# Mutations in an antibody Fv directed at a DsrE/DsrF-like protein

A loop glutamate, contacted by both heavy-chain CDR-H1 and CDR-H3, was the most distinctive residue of the site on the target, a DsrE/DsrF-like family protein from Bacillota. Neighbouring helices faced mainly the light chain. All structures and binding outcomes described here were computed rather than measured.

Target sequence: MKVIYHIDETDRWPLVLGNVKNMNAYYKEAKENCMIEVLANSAAVEGYALSSPEHETAMKTLSEEGIRFAACGNALKGTGLTKADIFDFVTVVPAGVVELAERQAEGYAYIRP

Starting Fv: VH: EVQLVESGGGLVQPGKSLKLSCEASGFTFSYYSMHWVRQAPGRGLESVAYINKSGSSIKYADAVKGRFTVSRDNAKNLLFLQMNILKSEDTAMYYCARMSADDGYWGQGTMVTVSS VL: DIQMTQSPSSLPASLGDRVTINCQASQDLNQVLNWYQQKPGKAPKLLIYYLDDLADGVPSRFSGSGSGRDSSFTISSLESEDIGSYYCQQALREPYTFGPGTKLEIK

This is the structural model for those sequences.
């Protein structure tokens, strides 16, 4: 199973992380492989900032369990953030909408909670 | 090392005002949303107010809307609660809290008693 | 907004007992539910976040579980230091709301 979660509003981080945690736990219990990515664009990239550590514990735990966290590079630039300003486990992709489209072309299911 | 110290509580008459303060230390205050939570004697916990790290987003419990104002001074590491038109049902221990979906640090509280 | 209930409101138990406290929300919380402990005369302390993750330093005898609107908190073997009140809390959206609490007493 391959899934890409999309977040574009900062307020949605708890909901997205709760859903990702639930899905990750489901497939681990079922002993099935599930590739999960979370892509943030727009204002939601601020949830990855070192200056916004409120979600870091949950994100780091999930990252250590194999969840990929990705940030739209254009959105980071638009919010004044660089790769040095965000959590080290976050991958920067050039354009968030391209990442979303390419993962879906690879057979990822798209979820926007 | 996270420390939150509330002050400004006391005995006050109904209809009067009181301003609570919370001094934060041991963390970068301007990075965190902050909360006021109260507990009436012998009762449960009740959220009062929320303010995000910049102060651009503020939310209140229905029971205090229009009477209470939360604010913060990030340069001084201070959180405030201005309480106007106090009622006897506002009698409670008031806690300053740094809370999120995966975090919770609380001060020891300051007692507010509203009585004639 | 999101209403929280708890049962029981008071829970007398013996040392070594397995203790379970139930919490219900007015809507699905998508696992964004925390548990707090408040010992007499003290500020609340976070025990469990995101349904079943233990906060730092919390003993493994504490656990959480649930699905949808329903969750539960369990102490596998009650110790004397566990006396106090326990609150579930939705942390999905501000202002956060708490359950009414469960007072745990040694009988």
């Amino acid at each position: 199973m391959k899934v890409i979660y999309h977040i574009d509003e900062t307020d949605r981080w708890p909901l997205v992380l709760g859903n990702v945690k639930n899905m990750n736990a489901y497939y681990k219990e079922a002993k099935e492989n599930c590739m999960i990515e979370v892509l943030a664009n727009s204002a939601a990239v601020e949830g990855y900032a070192l200056s916004s550590p409120e979600h870091e514990t949950a994100m780091k735990t999930l990252s250590e369990e194999g969840i990929r966290f990705a940030a739209c590079g254009n959105a980071l630039k638009g919010t004044g953030l660089t790769k040095a300003d965000i959590f080290d486990f976050v991958t920067v992709v050039p354009a968030g909408v391209v990442e979303l489209a390419e993962r879906q072309a690879e057979g990822y299911a798209y979820i926007r909670p | 090392e996270v420390q939150l110290v509330e002050s400004g509580g006391g005995l006050v008459q109904p209809g009067k005002s009181l301003k609570l303060s919370c001094e934060a230390s041991g963390f970068t205050f301007s990075y965190y949303s902050m909360h006021w939570v109260r507990q009436a004697p012998g009762r449960g916990l009740e959220s009062v107010a929320y303010i995000n790290k910049s102060g651009s987003s503020i939310k209140y419990a229905d029971a205090v809307k229009g009477r209470f104002t939360v604010s913060r001074d990030n340069a001084k590491n201070l959180l405030f609660l201005q309480m106007n038109i106090l009622k006897s049902e506002d009698t409670a221990m008031y806690y300053c809290a740094r809370m999120s979906a995966d975090d919770g640090y609380w001060g020891q509280g300051t007692m507010v008693t509203v009585s004639s | 907004d999101i209403q929280m209930t708890q049962s029981p409101s008071s829970l007398p138990a013996s040392l070594g007992d397995r203790v379970t406290i139930n919490c219900q929300a007015s809507q699905d919380l998508n696992q964004v539910l925390n548990w707090y402990q408040q010992k007499p005369g003290k500020a609340p302390k976070l025990l469990i976040y995101y349904l079943d993750d233990l906060a730092d330093g919390v003993p493994s005898r504490f656990s959480g579980s649930g699905s949808g609107r329903d969750s539960s908190f369990t102490i596998s073997s009650l110790e004397s230091e566990d006396i106090g009140s326990y609150y579930c809390q939705q942390a999905l959206r501000e202002p956060y709301t708490f359950g009414p609490g469960t007072k745990l007493e040694i009988k």

Numbering is sequential along each chain and follows no antibody scheme. Each design was made from, and compared with, the running best, initially the starting Fv.

## 1. Light-chain Leu92→Val

Light-chain Leu92, in CDR-L3, packed against target Leu15. With valine installed, the Fv was predicted to be a far inferior binder. Val92 only grazed target Pro14 and Leu15, which suggested that the shorter side chain could not reach this hydrophobic patch properly.

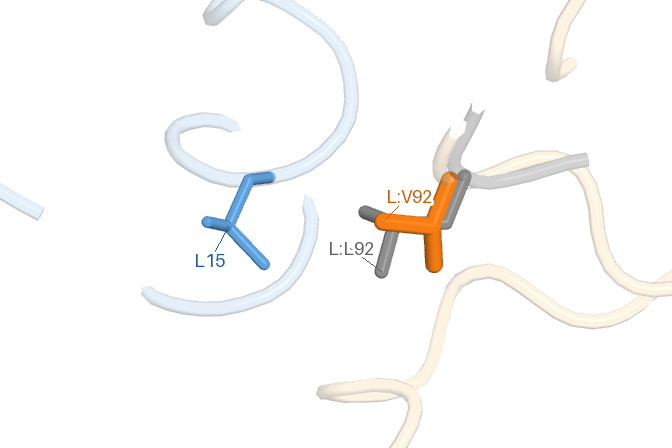
Light-chain Leu92→Val beside target Leu15, with the old side chain in gray, the new one in orange and target residues in blue. Throughout, dashed lines are the polar contacts of just the one model drawn; a bond that most other predictions lack is treated as absent in the text.

## 2. Heavy-chain Tyr31→Trp and Ser100→Gly

Heavy-chain Tyr31 (CDR-H1) rested on target Ser51 and Pro53, while heavy-chain Ser100 (CDR-H3) packed against target Glu54 and hydrogen-bonded to its backbone. Together, the mutations were predicted to be highly detrimental to binding. The complex could not be modelled reliably, and the effect of the larger ring could not be separated from that of the lost hydroxyl.

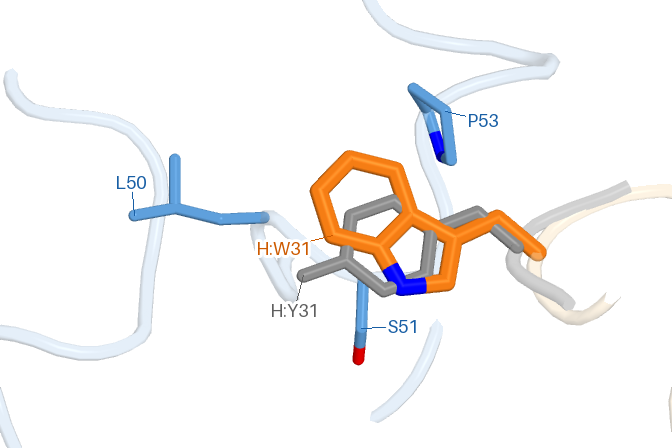
Heavy-chain Tyr31→Trp with target Leu50, Ser51 and Pro53.

## 3. Heavy-chain Tyr31→Pro

The same tyrosine, lying against target Ser51 and Pro53, was replaced alone by proline. The Fv was now expected to bind much less readily. Again no dependable binding geometry emerged. Proline removes the aromatic surface and constrains the backbone, either of which may have hurt.

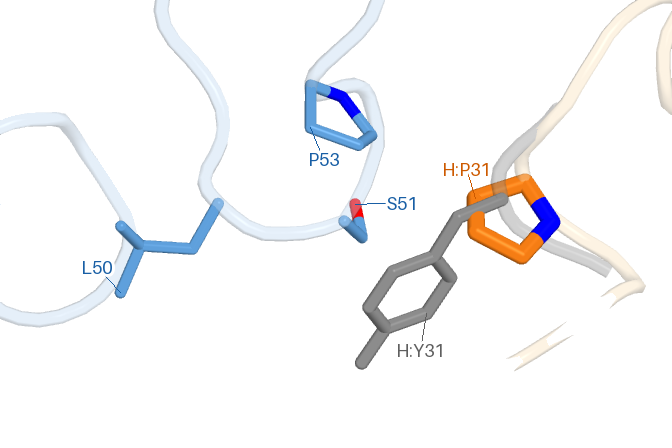
Heavy-chain Tyr31→Pro with target Leu50, Ser51 and Pro53.

## 4. Light-chain Tyr50→Met and Asp53→Tyr

In CDR-L2, light-chain Tyr50 packed against target Leu17, Gly18, Lys21 and Ala58, and its backbone hydrogen-bonded to Lys21. Light-chain Asp53 formed a salt bridge with that lysine. With both mutations installed, the Fv was predicted to be an inferior binder.

Met50 kept the backbone bond but lost target Gly18 and Ala58. Tyr53 packed against target Lys21, Thr61 and Glu65, hydrogen-bonding to the last. Elsewhere, heavy-chain Asp102 and light-chain Gln31 gained hydrogen bonds, while heavy-chain Ala101 left target Pro14. Poorer filling at position 50 may have outweighed the gains, although neither mutation was tested alone.

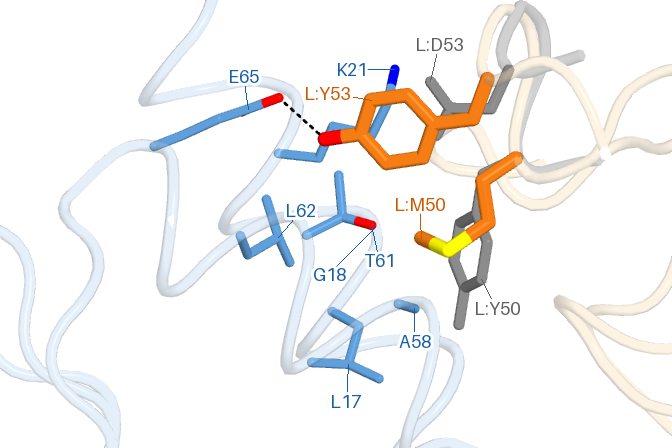
Light-chain Tyr50→Met and Asp53→Tyr with target Leu17, Gly18, Lys21, Ala58, Thr61, Leu62 and Glu65.

## 5. Heavy-chain Ser33→Gly

Heavy-chain Ser33, in CDR-H1, hydrogen-bonded to target Glu54 through both its hydroxyl and its backbone. Glycine was predicted to be detrimental to binding. Gly33 made only marginal contact with the glutamate. Losing the backbone bond along with the hydroxyl probably left the carboxylate short of partners.

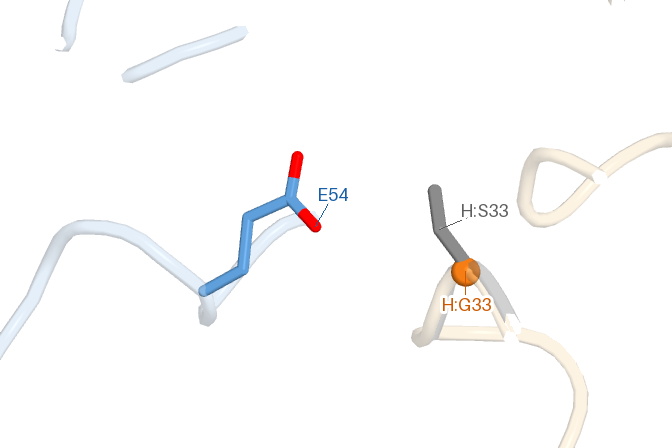
Heavy-chain Ser33→Gly with target Glu54.

## 6. Heavy-chain Ser33→Tyr and Lys53→Val

Heavy-chain Ser33 held target Glu54, and heavy-chain Lys53 (CDR-H2) hydrogen-bonded to target Ser52 and the backbone of Ser51. The double mutant was expected to bind far less readily. Its placement on the target was too uncertain to assign contacts. Tyrosine may have crowded the glutamate, and a valine side chain cannot donate hydrogen bonds, but their separate effects were unresolved.

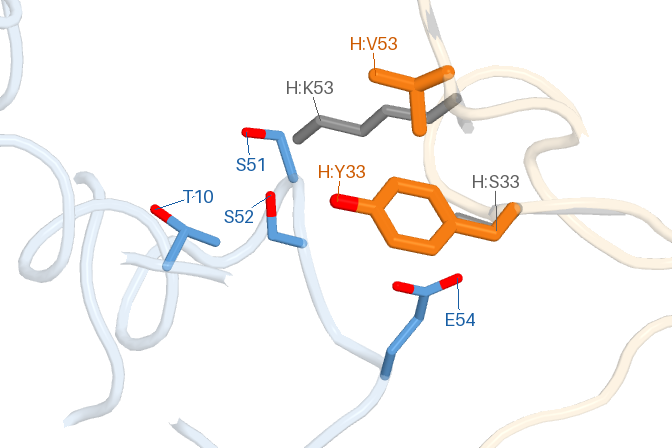
Heavy-chain Ser33→Tyr and Lys53→Val, laid onto the earlier design's pose, with target Thr10, Ser51, Ser52 and Glu54.

## 7. Light-chain Gln31→Met

Light-chain Gln31, in CDR-L1, packed against target Asn22 and hydrogen-bonded to it. With methionine installed, the Fv was predicted to be a superior binder, and it became the running best. Met31 gave up the hydrogen bond but packed against both target Lys21 and Asn22. An exposed hydrogen bond competes with water, so covering the lysine's aliphatic stem may have been worth more.

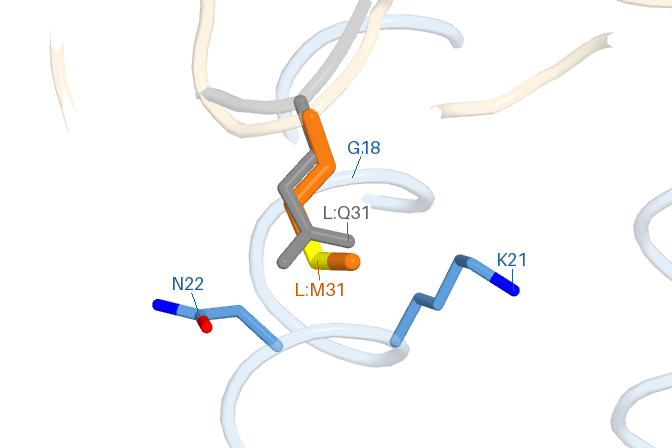
Light-chain Gln31→Met with target Gly18, Lys21 and Asn22.

## 8. Light-chain Asp53→Trp

Light-chain Asp53, like its neighbour Asp52, was salt-bridged to target Lys21. Tryptophan was predicted to be beneficial for binding and was carried forward. Trp53 lay against target Lys21, Ala58, Thr61 and Leu62, while packing was lost between light-chain Tyr50 and target Lys21 and between heavy-chain Asp102 and target Ala58. The indole probably buried enough nonpolar surface to repay the salt bridge, particularly as Asp52 still paired with the lysine.

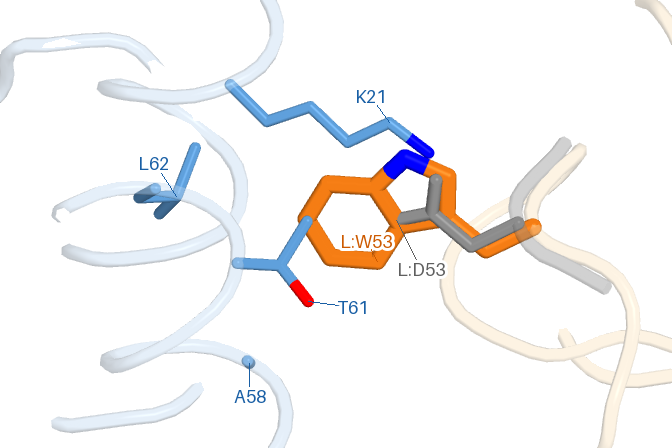
Light-chain Asp53→Trp with target Lys21, Ala58, Thr61 and Leu62.

## 9. Heavy-chain Asp102→Glu and light-chain Pro95→Ile

Heavy-chain Asp102 (CDR-H3) packed against target Thr57 and hydrogen-bonded to the backbone of Ala58. Light-chain Pro95 (CDR-L3) had no persistent target contact. The Fv was now expected to bind more readily, and both mutations entered the running best.

Glu102 packed against target Glu54, His55 and Thr57, and hydrogen-bonded to the Thr57 side chain and the backbone of Glu56, Thr57 and Ala58. Heavy-chain Ser100 lost its bond to the target Glu54 backbone. The extra methylene plausibly let the carboxylate cap the start of a helix, where backbone amides lack partners. Ile95 made no lasting contact either, but an indirect contribution could not be excluded.

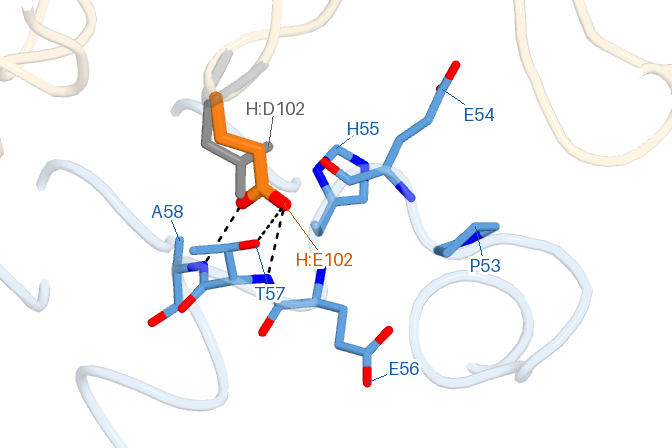
Heavy-chain Asp102→Glu with target Pro53, Glu54, His55, Glu56, Thr57 and Ala58.

## 10. Heavy-chain Tyr31→Pro

Heavy-chain Tyr31 still packed against target Ser51 and Pro53 when proline was tried on the new running best. With it installed, the Fv was predicted to be an inferior binder, though by less than in design 3. Pro31 touched the same target residues, so contacts alone did not explain the loss. A smaller packing surface or a constrained loop remained plausible causes.

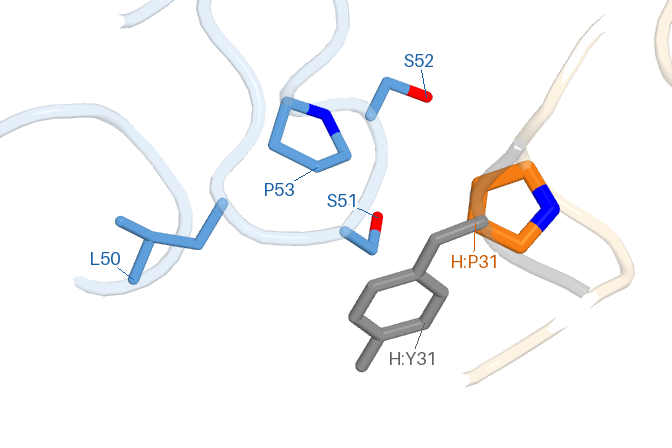
Heavy-chain Tyr31→Pro with target Leu50, Ser51, Ser52 and Pro53.

## 11. Heavy-chain Tyr31→Phe

This mutation removed only the hydroxyl from the heavy-chain ring that rested on target Ser51 and Pro53. It was predicted to be roughly neutral for binding, and tyrosine was retained. Phe31 preserved both contacts, suggesting that the ring mattered more than the hydroxyl.

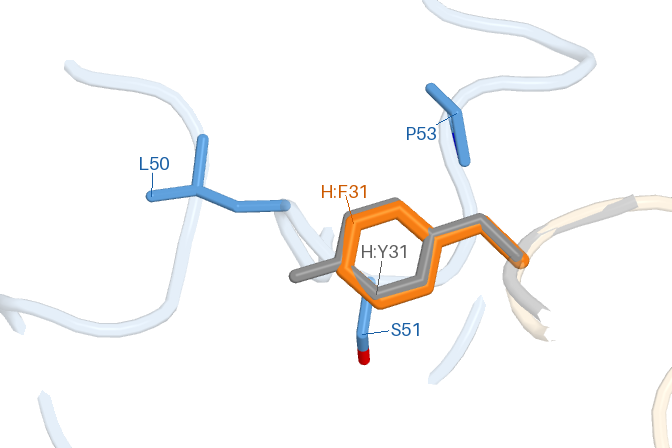
Heavy-chain Tyr31→Phe with target Leu50, Ser51 and Pro53.

## 12. Heavy-chain Ser33→Gly

Heavy-chain Ser33, still bonded to target Glu54 by side chain and backbone, was again changed to glycine. The Fv was expected to bind about as before, and the running best stood. Unlike in design 5, Gly33 kept the backbone hydrogen bond. The mutations acquired since may have steadied the interface enough to make the hydroxyl dispensable.

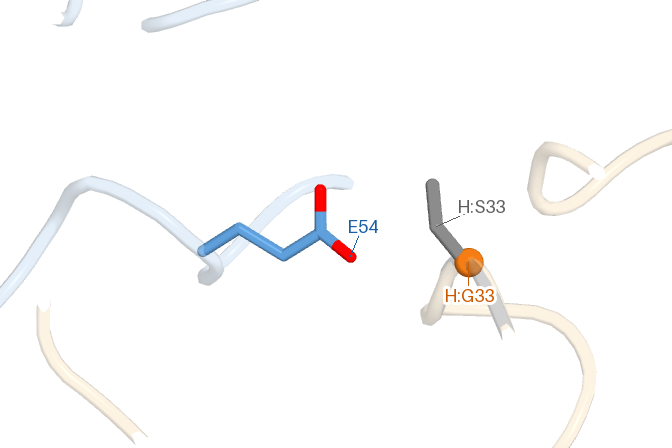
Heavy-chain Ser33→Gly with target Glu54.

## 13. Light-chain Tyr50→Trp

Light-chain Tyr50 packed against target Leu17, Gly18 and Ala58, with its backbone bonded to Lys21. With tryptophan installed, the Fv was predicted to be a far inferior binder. Trp50 kept these contacts and added target Pro14, and light-chain Asn30 gained contacts with target Leu15 and Gly18. However, heavy-chain Ala101 and light-chain Val32 both lost Pro14, and heavy-chain Tyr32 lost target Glu54. The larger ring apparently displaced its neighbours in a space that tyrosine already filled.

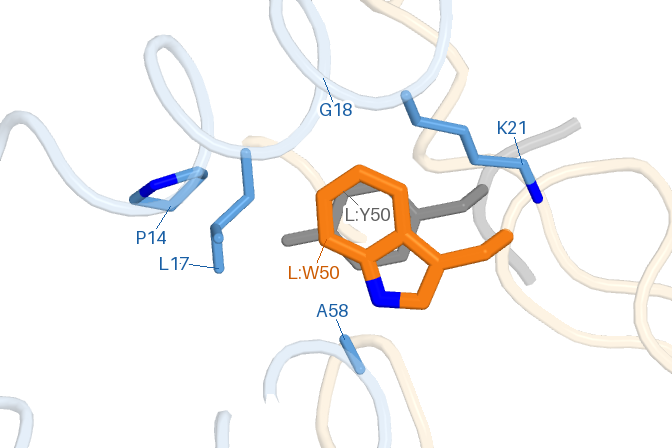
Light-chain Tyr50→Trp with target Pro14, Leu17, Gly18, Lys21 and Ala58.

## 14. Light-chain Trp53→Arg

Light-chain Trp53 covered target Lys21, Ala58, Thr61 and Leu62. Arginine was predicted to be detrimental to binding. Arg53 formed a salt bridge with target Glu65 but, of the former partners, kept only Lys21, placing like charges close together. Light-chain Tyr50 regained packing against that lysine but lost its backbone bond to it. Repulsion and lost nonpolar contact probably outweighed the new ion pair.

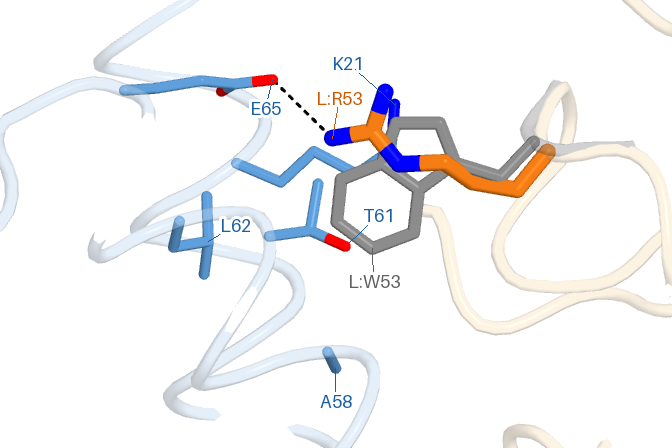
Light-chain Trp53→Arg with target Lys21, Ala58, Thr61, Leu62 and Glu65.

## 15. Heavy-chain Glu102→Leu and light-chain Trp53→Glu

Heavy-chain Glu102 bonded to the target backbone from Glu56 to Ala58, and light-chain Trp53 covered the patch between target Lys21 and Leu62. The double mutant was expected to bind much less readily. No trustworthy model of the complex was obtained. A leucine side chain cannot accept hydrogen bonds and glutamate lacks the indole's broad face, so either mutation could have been responsible.

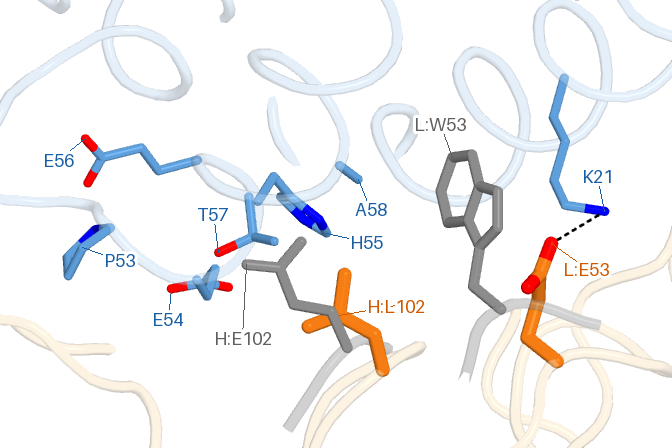
Heavy-chain Glu102→Leu and light-chain Trp53→Glu with target Lys21 and Pro53 through Ala58.

## Overall best and target preferences

Design 9 was the overall best, carrying light-chain Gln31→Met, Asp53→Trp and Pro95→Ile with heavy-chain Asp102→Glu. Its interface was modelled with confidence, and it was predicted to bind far better than the starting Fv.

Final Fv: VH: EVQLVESGGGLVQPGKSLKLSCEASGFTFSYYSMHWVRQAPGRGLESVAYINKSGSSIKYADAVKGRFTVSRDNAKNLLFLQMNILKSEDTAMYYCARMSAEDGYWGQGTMVTVSS VL: DIQMTQSPSSLPASLGDRVTINCQASQDLNMVLNWYQQKPGKAPKLLIYYLDWLADGVPSRFSGSGSGRDSSFTISSLESEDIGSYYCQQALREIYTFGPGTKLEIK

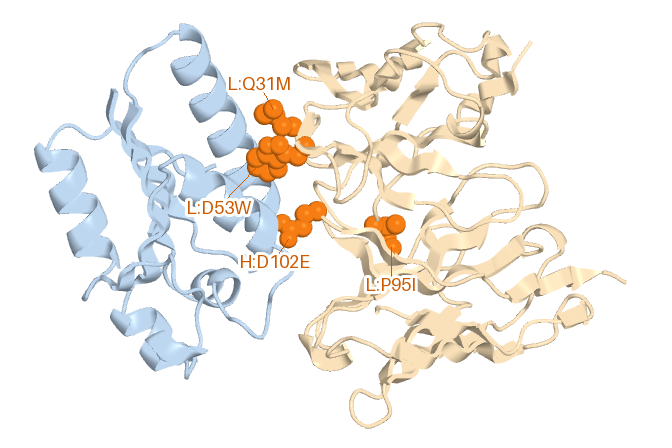
The final complex, with the target in pale blue, the binder in pale orange and side chains that differ from the start as orange spheres.

On the target's helices, the predictions favored fitted hydrophobic packing from the light chain: Trp53 over target Ala58, Thr61 and Leu62, Met31 along target Lys21 and Asn22, Tyr50 against target Leu17 and Gly18, and Leu92 reaching target Leu15. Light-chain Asp52, never varied, supplied the counter-charge to Lys21.

Around the target's loop, they favored an aromatic ring, tyrosine or phenylalanine, at heavy-chain 31 against target Pro53, and a small residue at heavy-chain 33 whose backbone bonds to target Glu54. The best design also used heavy-chain Lys53 to bond to target Ser51 and Ser52, and heavy-chain Glu102 to engage the backbone from target Glu56 to Ala58, although neither contribution was isolated.

The predictions argued against shortening light-chain Leu92, enlarging light-chain Tyr50, placing proline at heavy-chain 31, or putting a positive charge at light-chain 53 beside target Lys21.